# Changing an antibody Fv against a Pseudonocardia HTH gntR-type domain-containing protein

Target sequence: MQVESRSMPTGQYRRRWEAVADDLREKIKSGRWQAGDRLPPISQLRETYAVSPGTIKTAISALSDEGLVRGVAGSGIYVNG

Starting Fv, with VH and VL each numbered sequentially: VH: QVQLQQSGPELVRPGASVKMSCKASGYTFTSSWTHWVKQRPGQALEWIGMINNKDGKTTLNQKFRGKATLNVDKSSNTAYMQLSSLTSEDSAVYYCARLSNYRDYWGQGTTLTVSS VL: DIQMTQSPASLSASVGETVTITCRASENIRNDLTWYQQKQGKSPQLLVYNANNLAEGVPSRFSGSGSGTQFSLKINSLQPEDFGGYFCQHWISLPVTFGGGTKLEVK

In silico complex, binder last:
Amino acid sequence: MQVESRSMPTGQYRRRWEAVADDLREKIKSGRWQAGDRLPPISQLRETYAVSPGTIKTAISALSDEGLVRGVAGSGIYVNG
Amino acid sequence: QVQLQQSGPELVRPGASVKMSCKASGYTFTSSWTHWVKQRPGQALEWIGMINNKDGKTTLNQKFRGKATLNVDKSSNTAYMQLSSLTSEDSAVYYCARLSNYRDYWGQGTTLTVSS
Amino acid sequence: DIQMTQSPASLSASVGETVTITCRASENIRNDLTWYQQKQGKSPQLLVYNANNLAEGVPSRFSGSGSGTQFSLKINSLQPEDFGGYFCQHWISLPVTFGGGTKLEVK
């Protein structure tokens, strides 16, 4: 997907994972989850957003690439400080 | 041990201003937001607003614009709220809190009494 | 603003009874529903987050349920320490709003 330089919509719908990532990012940046907090597990996030586990994993991966979260094997996904 | 320690009770006259404090310990203050909440006796809690402890960005409930001002002092890990033009409707317990999705920490509350 | 309507406002029960408190949101809040307990003169304490997850240290006799606009907090086999205030909250959007509360009193 190509990122556009203008804020104007192109008339296309966001992908489901992008909508999830945008919502999670907003919540992290506004303090809904604070540094060091664990996100809800993927099973709960898929219920919250009514999407597949794969969609949640893709959204989480995008947030991790941005440095907003990190995975801890066997423990979950955490908000970076 | 996380703690939010609020300043003591205030008795003030109508028309005055008051500034109350909330000192945080046990977590990284500058990575968090501080929330403020009002509770009048026998009434529901009202969310006043929140402040980003790192940069001071504030989001206020429309109901409290012009009434409440939020500030932080990063060097002392302390959040402040000032209430102006006090009336009897401002008499309440005021809480500071670190609210999150699954874990909250609340101060013990500051009682404000506005009396002529 | 999203309105949170709690019922009942007041409830009397005996130790050992099971009670249910309800909360209705004026708009769909998905599962963004939090329950608090507040004892007289004390600050709120988190009980349930995301509608049905118990906070750390909360006894299993508490349970939350619901989604969308209708939610319940159930307390099985009431203990003496369970009497006090209960209220719901949402934070799906700003402003954060709270329910009017339920006072649970010993009969």
């Amino acid at each position: 997907m190509q990122v556009e330089s203008r804020s104007m919509p192109t008339g296309q719908y966001r992908r489901r994972w992008e909508a999830v990532a945008d919502d999670l990012r907003e919540k992290i940046k506004s303090g809904r989850w604070q540094a060091g907090d664990r996100l809800p597990p993927i099973s709960q996030l898929r219920e919250t957003y009514a999407v597949s586990p794969g969609t949640i994993k893709t959204a989480i991966s995008a947030l991790s690439d941005e440095g907003l979260v990190r995975g801890v094997a066997g423990s979950g996904i955490y908000v970076n400080g | 041990q996380v703690q939010l320690q609020q300043s003591g009770p205030e008795l003030v006259r109508p028309g005055a201003s008051v500034k109350m404090s909330c000192k945080a310990s046990g977590y990284t203050f500058t990575s968090s937001w501080t929330h403020w909440v009002k509770q009048r006796p026998g009434q529901a809690l009202e969310w006043i607003g929140m402040i980003n402890n790192k940069d001071g960005k504030t989001t206020l409930n429309q109901k409290f614009r012009g009434k409440a001002t939020l500030n932080v002092d990063k060097s002392s890990n302390t959040a402040y709220m000032q209430l102006s033009s006090l009336t009897s409707e401002d008499s309440a317990v005021y809480y500071c809190a670190r609210l999150s999705n699954y874990r909250d920490y609340w101060g013990q509350g500051t009682t404000l009494t506005v009396s002529s | 603003d999203i309105q949170m309507t709690q019922s009942p406002a007041s409830l009397s029960a005996s130790v050992g009874e099971t009670v249910t408190i309800t909360c209705r949101a004026s708009e769909n809040i998905r599962n963004d529903l939090t329950w608090y307990q507040q004892k007289q003169g004390k600050s709120p304490q988190l009980l349930v987050y995301n509608a049905n997850n118990l906070a750390e240290g909360v006894p299993s006799r508490f349970s939350g349920s619901g989604s969308g606009t209708q939610f319940s907090l159930k307390i099985n086999s009431l203990q003496p320490e369970d009497f006090g205030g209960y209220f719901c909250q949402h934070w799906i959007s700003l402003p954060v709003t709270f329910g009017g509360g339920t006072k649970l009193e010993v009969k």

None of these binders has been made or tested, so every structure and outcome here is computed rather than measured.

## Trial 1: leucine in place of VH Asn101

Q: Might you tell me whether leucine in place of VH Asn101 makes this Fv a weaker binder?

A: Yes, a weaker binder by prediction. In CDR-H3, the asparagine hydrogen-bonds to target Arg32 through backbone and side chain, and rests against target Arg32 and Trp33. Leucine yields no reliable binding pose. It is similar in size, so its lack of a polar group may be the trouble. The starting design remains the parent sequence.

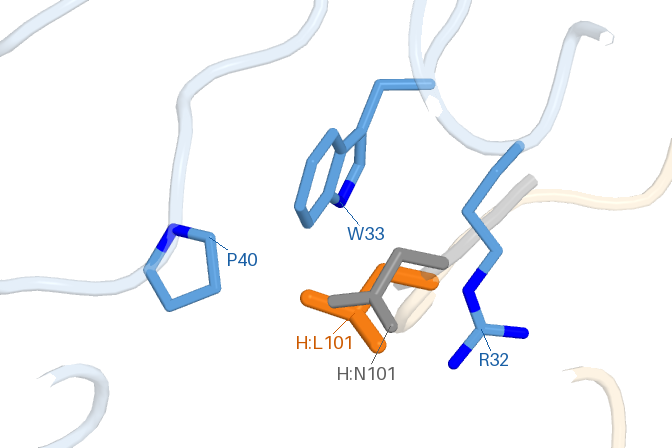
Leucine (orange) in place of VH Asn101 (gray), with target Arg32, Trp33 and Pro40 (blue). Throughout, dashed lines are the polar contacts of just the one model drawn; a bond that most other predictions lack is treated as absent in the text.

## Trial 2: threonine in place of VH Trp33

Q: Does threonine in place of VH Trp33 compromise binding relative to the parent sequence?

A: Yes, it is predicted to. This CDR-H1 tryptophan lies against target Ser30 and Gly31, while its backbone hydrogen-bonds to target Gln34. With threonine, the complex cannot be modelled with confidence. Glycine leaves the target's backbone exposed, and a broad ring probably covers it better than a short side chain can. Tryptophan stays.

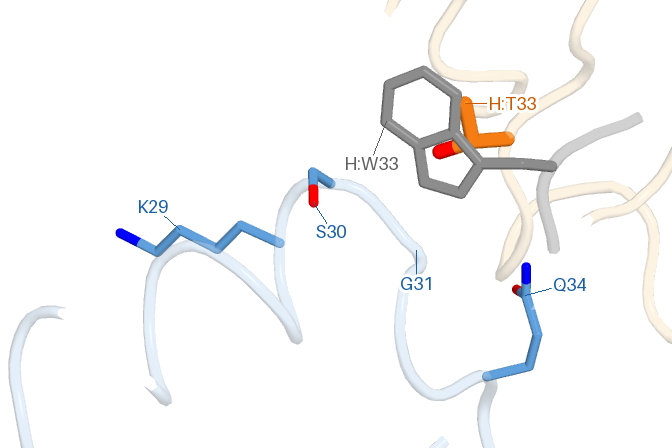
Threonine in place of VH Trp33, with target Ser30, Gly31 and Gln34.

## Trial 3: serine in place of VL Asn52

Q: Good or bad for binding: serine in place of VL Asn52?

A: Neither, as predicted binding is about the same. This CDR-L2 asparagine only grazes target Gln44, and serine makes no lasting contact, so there seems to be little at stake. The change is not carried forward.

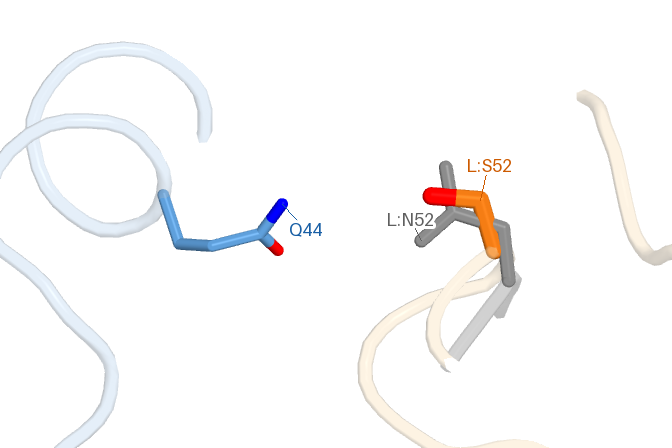
Serine in place of VL Asn52, with target Gln44.

## Trial 4: tyrosine in place of VH Asn101

Q: What is your best estimate: does tyrosine in place of VH Asn101 strengthen, weaken or preserve binding?

A: It strengthens binding, by this prediction. The asparagine's contacts with target Arg32 go, as does the packing of VL Asn31 against target Thr48. However, tyrosine nestles against target Trp33 and Pro40 and hydrogen-bonds to the backbone of target Arg38. A ring with a polar tip plausibly suits this spot by supplying both nonpolar surface and the hydrogen bonding that leucine cannot. This becomes the parent sequence.

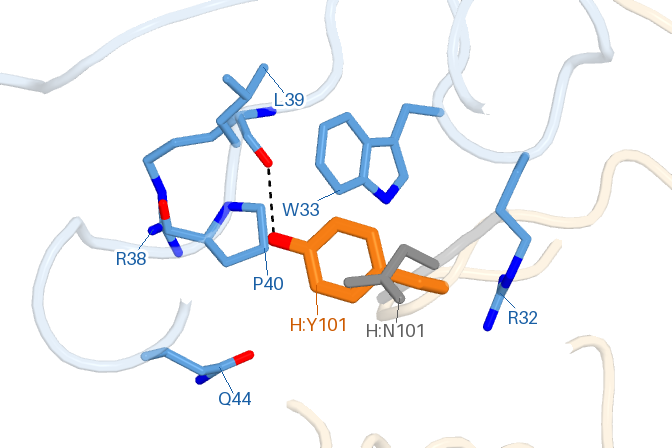
Tyrosine in place of VH Asn101, with target Arg32, Trp33, Arg38 and Pro40.

## Trial 5: aspartate in place of VH Ser100

Q: Would aspartate in place of VH Ser100 make the Fv a weaker binder?

A: Yes, a much weaker one in the prediction. The CDR-H3 serine hydrogen-bonds to target Asp37, whereas the aspartate variant finds no dependable pose. The likely reason is that a hydrogen-bond donor gives way to a negative charge facing another negative charge. Serine stays.

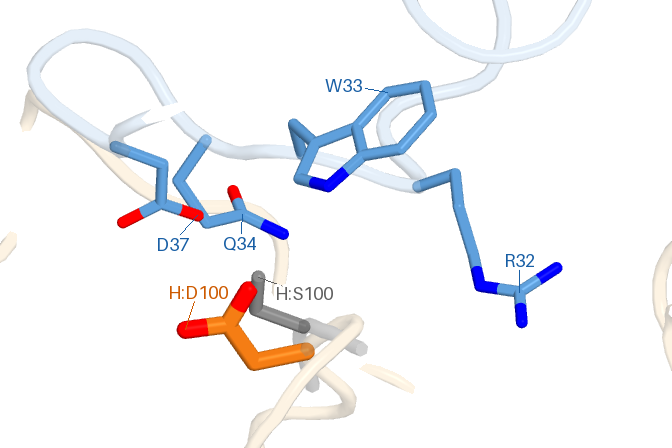
Aspartate in place of VH Ser100, with target Gln34 and Asp37.

## Trial 6: proline in place of VH Leu99 and isoleucine in place of VH Arg103

Q: Do proline in place of VH Leu99 and isoleucine in place of VH Arg103 together compromise binding?

A: Yes, the pair is expected to compromise it. Proline keeps the leucine's backbone hydrogen bond to target Gln34, but isoleucine gives up the arginine's salt bridge with target Asp37 and makes no lasting contact. VH Ser32 also loses its hydrogen bond to target Gln34, and VH Tyr102 its packing against target Asp37, though VL Asn31 regains its packing against target Thr48.

Lost charge or a stiffer CDR-H3 could be responsible, but the changes cannot be judged separately. Neither is kept.

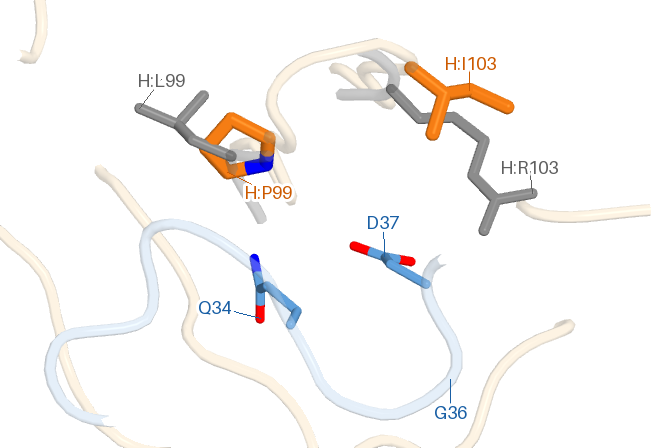
Proline in place of VH Leu99 and isoleucine in place of VH Arg103, with target Gln34 and Asp37.

## Trial 7: asparagine in place of VL Trp91 and tyrosine in place of VL Leu94

Q: Good or bad for binding: asparagine in place of VL Trp91 with tyrosine in place of VL Leu94?

A: Good, according to the prediction. In CDR-L3, the tryptophan touches target Gly31 and Arg32, while the smaller asparagine touches only Arg32. The leucine has no steady partner, but tyrosine lies against target Arg32 and hydrogen-bonds to the backbone of target Ser30. Meanwhile, VL Asp32 switches its salt bridge from target Arg32 to Lys27, and VL Asn31 packs against target Thr48.

The tyrosine's reach may help, or so may the room freed at VL position 91. Neither change can be credited alone, and both enter the parent sequence.

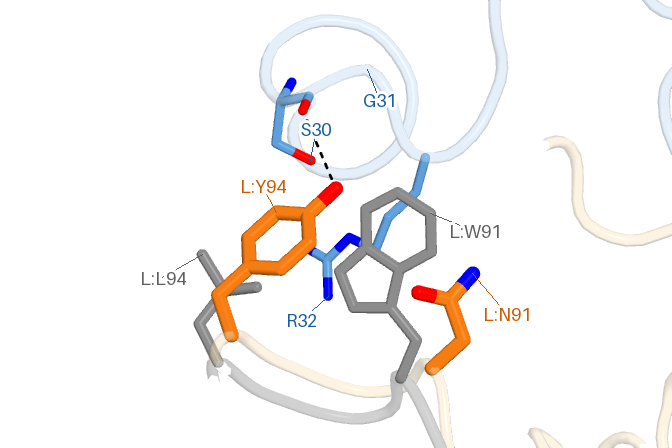
Asparagine in place of VL Trp91 and tyrosine in place of VL Leu94, with target Ser30, Gly31 and Arg32.

## Trial 8: glutamate in place of VH Tyr102

Q: Would you estimate that glutamate in place of VH Tyr102 strengthens, weakens or preserves binding?

A: It weakens binding greatly, by this prediction. The CDR-H3 tyrosine lies along a target strand at Asp37 and Arg38, hydrogen-bonding to the Arg38 backbone. With glutamate, no convincing complex emerges. Although an acid might in principle pair with target Arg38, losing the ring and adding negative charge near target Asp37 probably matter more. Tyrosine stays.

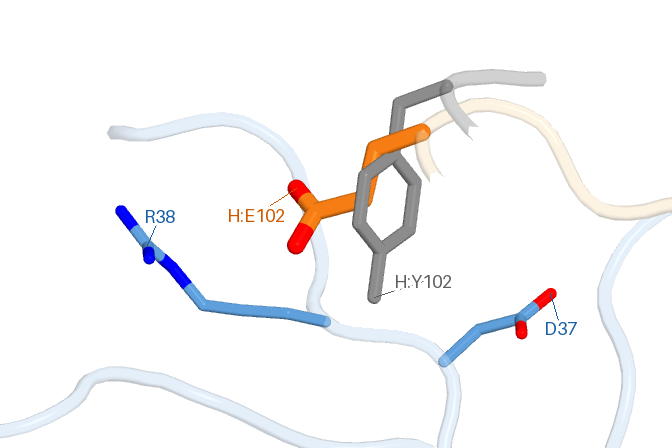
Glutamate in place of VH Tyr102, with target Asp37 and Arg38.

## Trial 9: asparagine in place of VH Trp33

Q: I wonder whether asparagine in place of VH Trp33 makes for a weaker binder?

A: Yes, weaker as modelled. Asparagine retains the backbone hydrogen bond to target Gln34 but none of the tryptophan's packing against target Ser30, Gly31 and Gln34. VH Arg98 also stops packing against target Gln34, and VH Arg103 loses its salt bridge with target Asp37. Taken with the threonine result, this suggests that the large ring itself matters. The change is dropped.

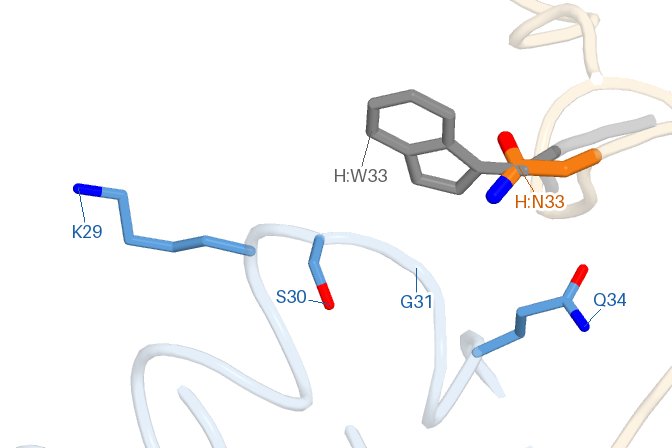
Asparagine in place of VH Trp33, with target Ser30, Gly31 and Gln34.

## Trial 10: arginine in place of VL Ile92

Q: Does arginine in place of VL Ile92 compromise binding relative to the parent sequence?

A: No, it is a predicted improvement. The CDR-L3 isoleucine merely brushes target Arg32. Arginine forms a salt bridge with target Asp23, and its backbone hydrogen-bonds to target Arg32. VL Tyr94 also gains packing against target Ser30.

These gains appear to outweigh the positive charges of target Lys27 and Arg32 nearby, along with the loss of the VH Arg103 salt bridge to target Asp37 and of VL Asn91's packing against target Arg32. Arginine joins the parent sequence.

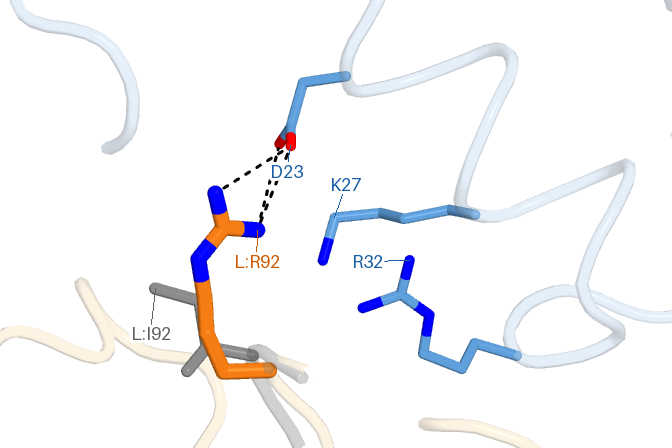
Arginine in place of VL Ile92, with target Asp23, Lys27 and Arg32.

## Trial 11: alanine in place of VL Asn31

Q: Good or bad for binding: alanine in place of VL Asn31?

A: Bad, in the prediction. The CDR-L1 asparagine both hydrogen-bonds to target Thr48 and rests against it, while alanine holds no steady contact. A methyl group is presumably too short to reach this helix, and it cannot partner the threonine's hydroxyl. Asparagine stays.

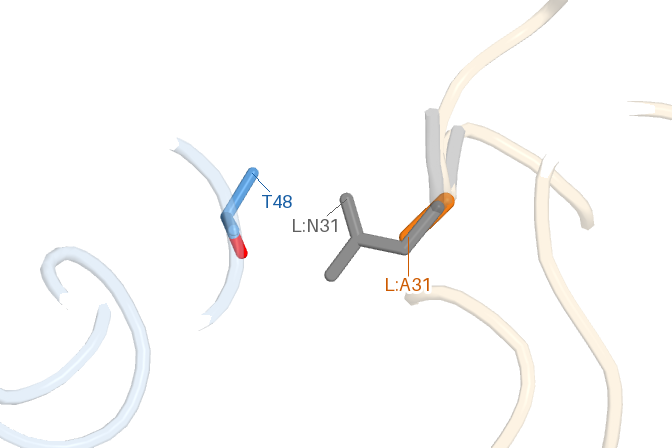
Alanine in place of VL Asn31, with target Thr48.

## Trial 12: asparagine in place of VH Tyr101

Q: By your best estimate, does asparagine in place of VH Tyr101 strengthen, weaken or preserve binding?

A: It weakens predicted binding. The restored asparagine touches target Trp33 but lacks the tyrosine's contacts with target Pro40 and the Arg38 backbone. VH Tyr102 loses its hydrogen bond to that backbone too, and VL Tyr94 its packing against target Ser30.

New hydrogen bonds, from VL Tyr49 to target Arg38 and from VL Asn52 and the VL Asn50 backbone to target Gln44, apparently do not compensate. Tyrosine is favored in this setting too, and stays.

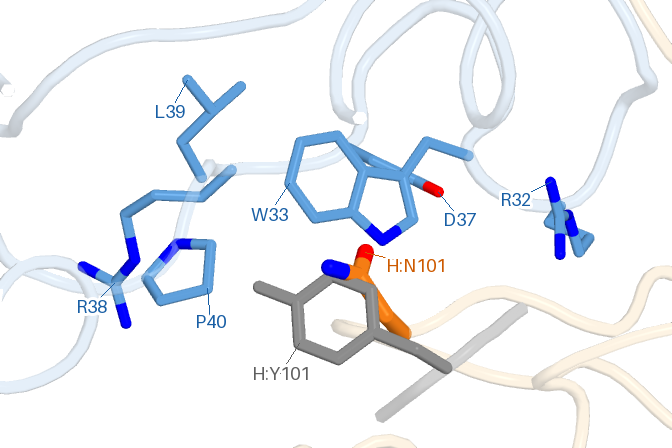
Asparagine in place of VH Tyr101, with target Trp33, Arg38 and Pro40.

## Trial 13: leucine in place of VL Arg30

Q: Might leucine in place of VL Arg30 make the Fv a weaker binder?

A: Not weaker; it is predicted to be stronger, in fact. The CDR-L1 arginine forms a salt bridge with target Asp23 and leans on target Thr48 and Tyr49. Leucine keeps the packing and gives up the bridge. Since VL Arg92 already pairs with target Asp23, another positive charge may add little, while a nonpolar side chain of sufficient length suits the threonine methyl and tyrosine ring. Leucine enters the parent sequence.

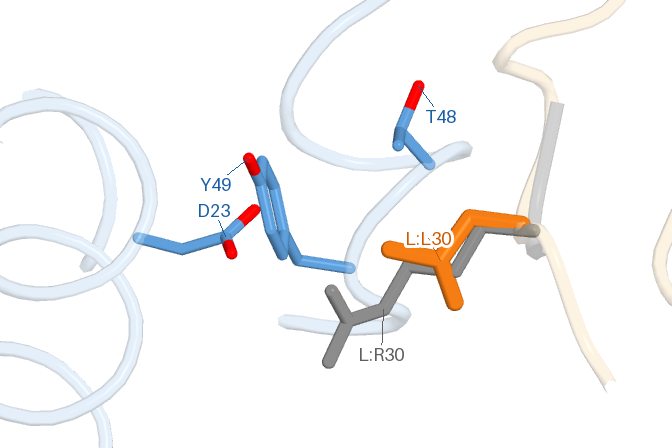
Leucine in place of VL Arg30, with target Asp23, Thr48 and Tyr49.

## Trial 14: glycine in place of VH Tyr102

Q: Does glycine in place of VH Tyr102 compromise binding?

A: Yes, it compromises modelled binding. The tyrosine's packing against target Asp37 and hydrogen bond to the target Arg38 backbone both vanish. VH Tyr101 trades its own bond to that backbone for one to target Gln44. VH Arg98 stops packing against target Gln34, while VL Asn91 regains contact with target Arg32.

Glycine adds no charge, so the ring seems valuable in itself, though a floppier loop could also contribute. Tyrosine stays.

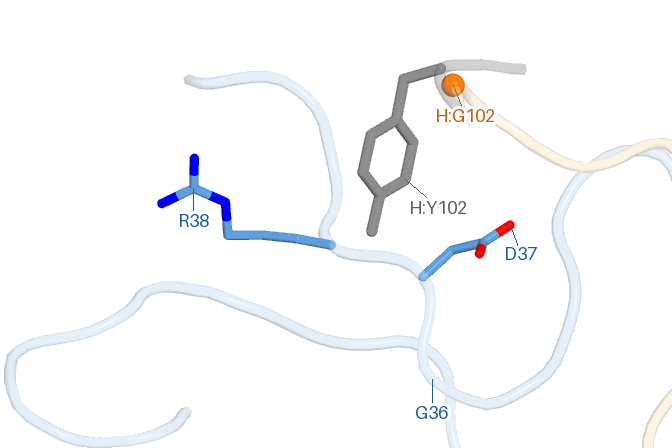
Glycine in place of VH Tyr102, with target Asp37 and Arg38.

## Trial 15: glutamine in place of VL Arg92

Q: Good or bad for binding: glutamine in place of VL Arg92?

A: Very bad, by prediction. Glutamine keeps the backbone hydrogen bond to target Arg32 and removes the like charge near target Lys27 and Arg32, but forfeits the salt bridge with target Asp23. Added packing, of VH Tyr102 against target Arg38 and VL Asn91 against target Arg32, does not rescue it. The charge pair looks important, perhaps especially now that VL position 30 cannot supply one. Arginine stays.

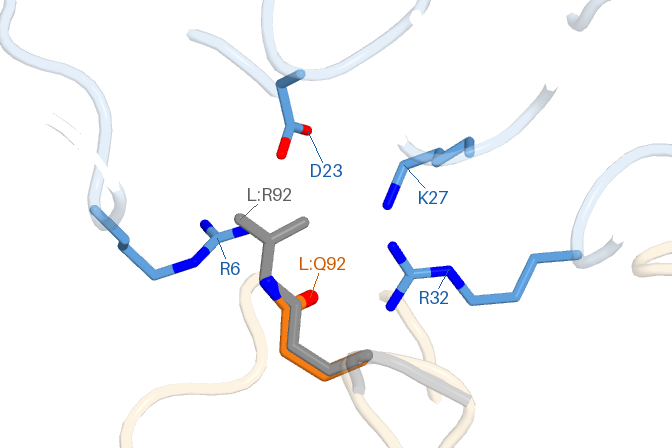
Glutamine in place of VL Arg92, with target Asp23, Lys27 and Arg32.

## Trial 16: valine in place of VL Leu30

Q: Could you estimate whether valine in place of VL Leu30 strengthens, weakens or preserves binding?

A: It weakens binding, by this computed estimate. Leucine sits against target Thr48 and Tyr49, whereas valine touches target Met1 instead. Neighboring VL Asn31 also loses its packing against target Thr48. Valine is nonpolar too, but is shorter and branches closer to the backbone, so reach and shape probably count here. Leucine stays.

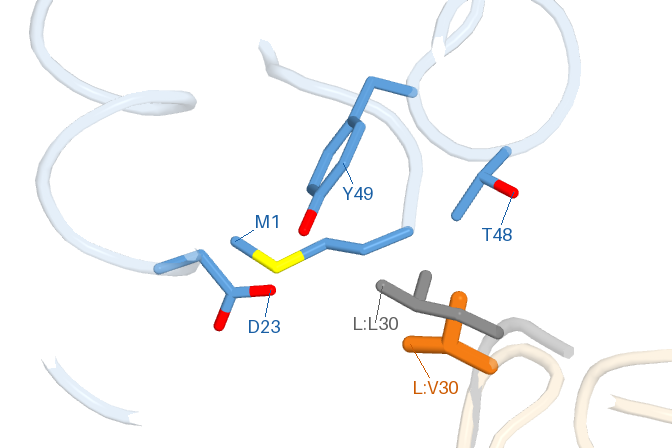
Valine in place of VL Leu30, with target Met1, Thr48 and Tyr49.

## Trial 17: isoleucine in place of VL Asp32

Q: Could you tell me whether isoleucine in place of VL Asp32 makes a weaker binder?

A: Yes, a far weaker one, as predicted here. The CDR-L1 aspartate forms a salt bridge with target Lys27, and with isoleucine the Fv's placement becomes uncertain. A nonpolar side chain probably leaves the lysine without a partner in an already positive patch. Aspartate stays.

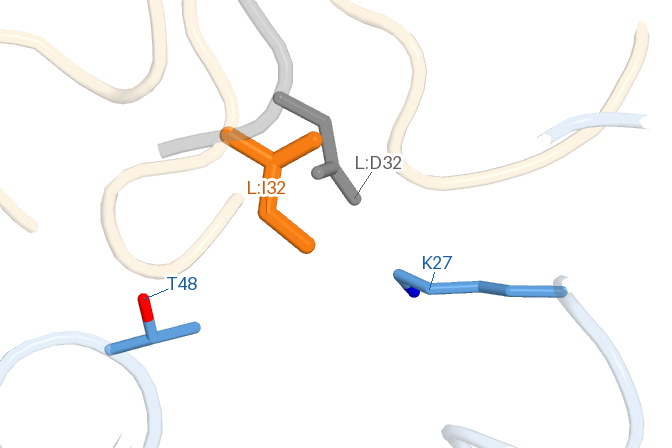
Isoleucine in place of VL Asp32, with target Lys27 and Thr48.

## Trial 18: serine in place of VL Asn53

Q: Does serine in place of VL Asn53 compromise binding relative to the parent sequence?

A: No, it roughly matches the parent sequence in predicted binding. Either residue at this CDR-L2 position hydrogen-bonds to target Gln44, so a small polar side chain seems sufficient. VL Asn50 gains a hydrogen bond and packing with target Gln44, without a clear benefit. The change is not adopted.

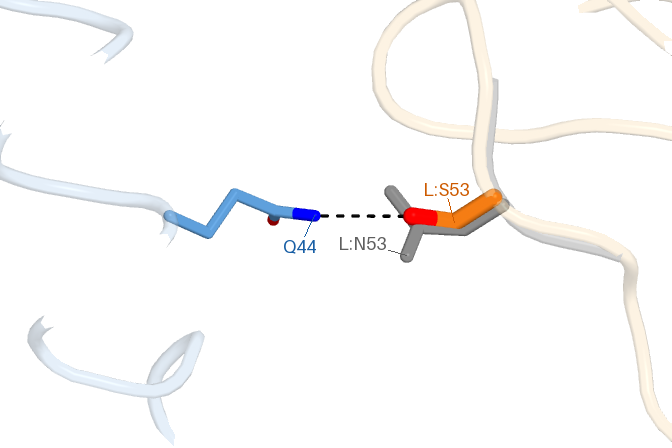
Serine in place of VL Asn53, with target Gln44.

## The resulting design

The best design overall comes from trial 13 and carries VH Tyr101 with VL Leu30, Asn91, Arg92 and Tyr94. It is predicted to bind far better than the starting Fv, and its interface is modelled with confidence.

Final sequence: VH: QVQLQQSGPELVRPGASVKMSCKASGYTFTSSWTHWVKQRPGQALEWIGMINNKDGKTTLNQKFRGKATLNVDKSSNTAYMQLSSLTSEDSAVYYCARLSYYRDYWGQGTTLTVSS VL: DIQMTQSPASLSASVGETVTITCRASENILNDLTWYQQKQGKSPQLLVYNANNLAEGVPSRFSGSGSGTQFSLKINSLQPEDFGGYFCQHNRSYPVTFGGGTKLEVK

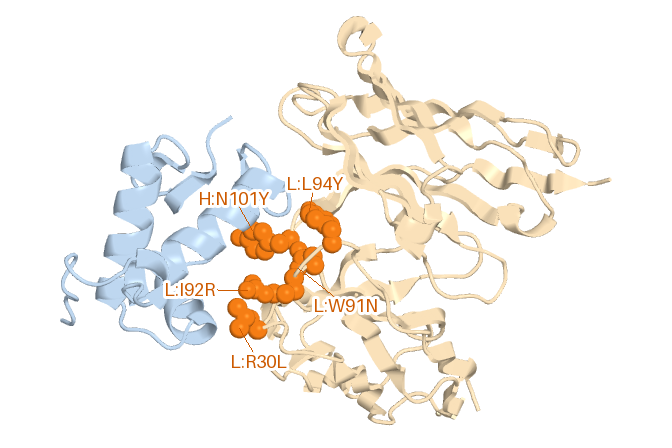
The whole final complex, with the target pale blue, the binder pale orange and the side chains that differ from the start as orange spheres.

## What this target wants from a binder

In VH, the predictions favor aromatic rings: Trp33 over target Ser30 and Gly31, Tyr101 against target Trp33 and Pro40, and Tyr102 against target Asp37. Both tyrosines also hydrogen-bond to the target Arg38 backbone. Target Asp37 is further met by the hydroxyl of VH Ser100 and the positive charge of VH Arg98.

In VL, they favor complementary charges, with Arg92 facing target Asp23 and Asp32 facing target Lys27. Beside target Thr48 and Tyr49, they prefer leucine's nonpolar reach at VL position 30 and a hydrogen-bonding asparagine at 31. VL Asn91 and Tyr94 are supported only as a pair, while VL positions 52 and 53 each tolerate serine.

The predictions argue against shrinking the VH rings or shortening VL Leu30 and Asn31. The largest predicted losses come from placing an acid near target Asp37, at VH position 100 or 102, and from removing the charge of VL Arg92 or Asp32.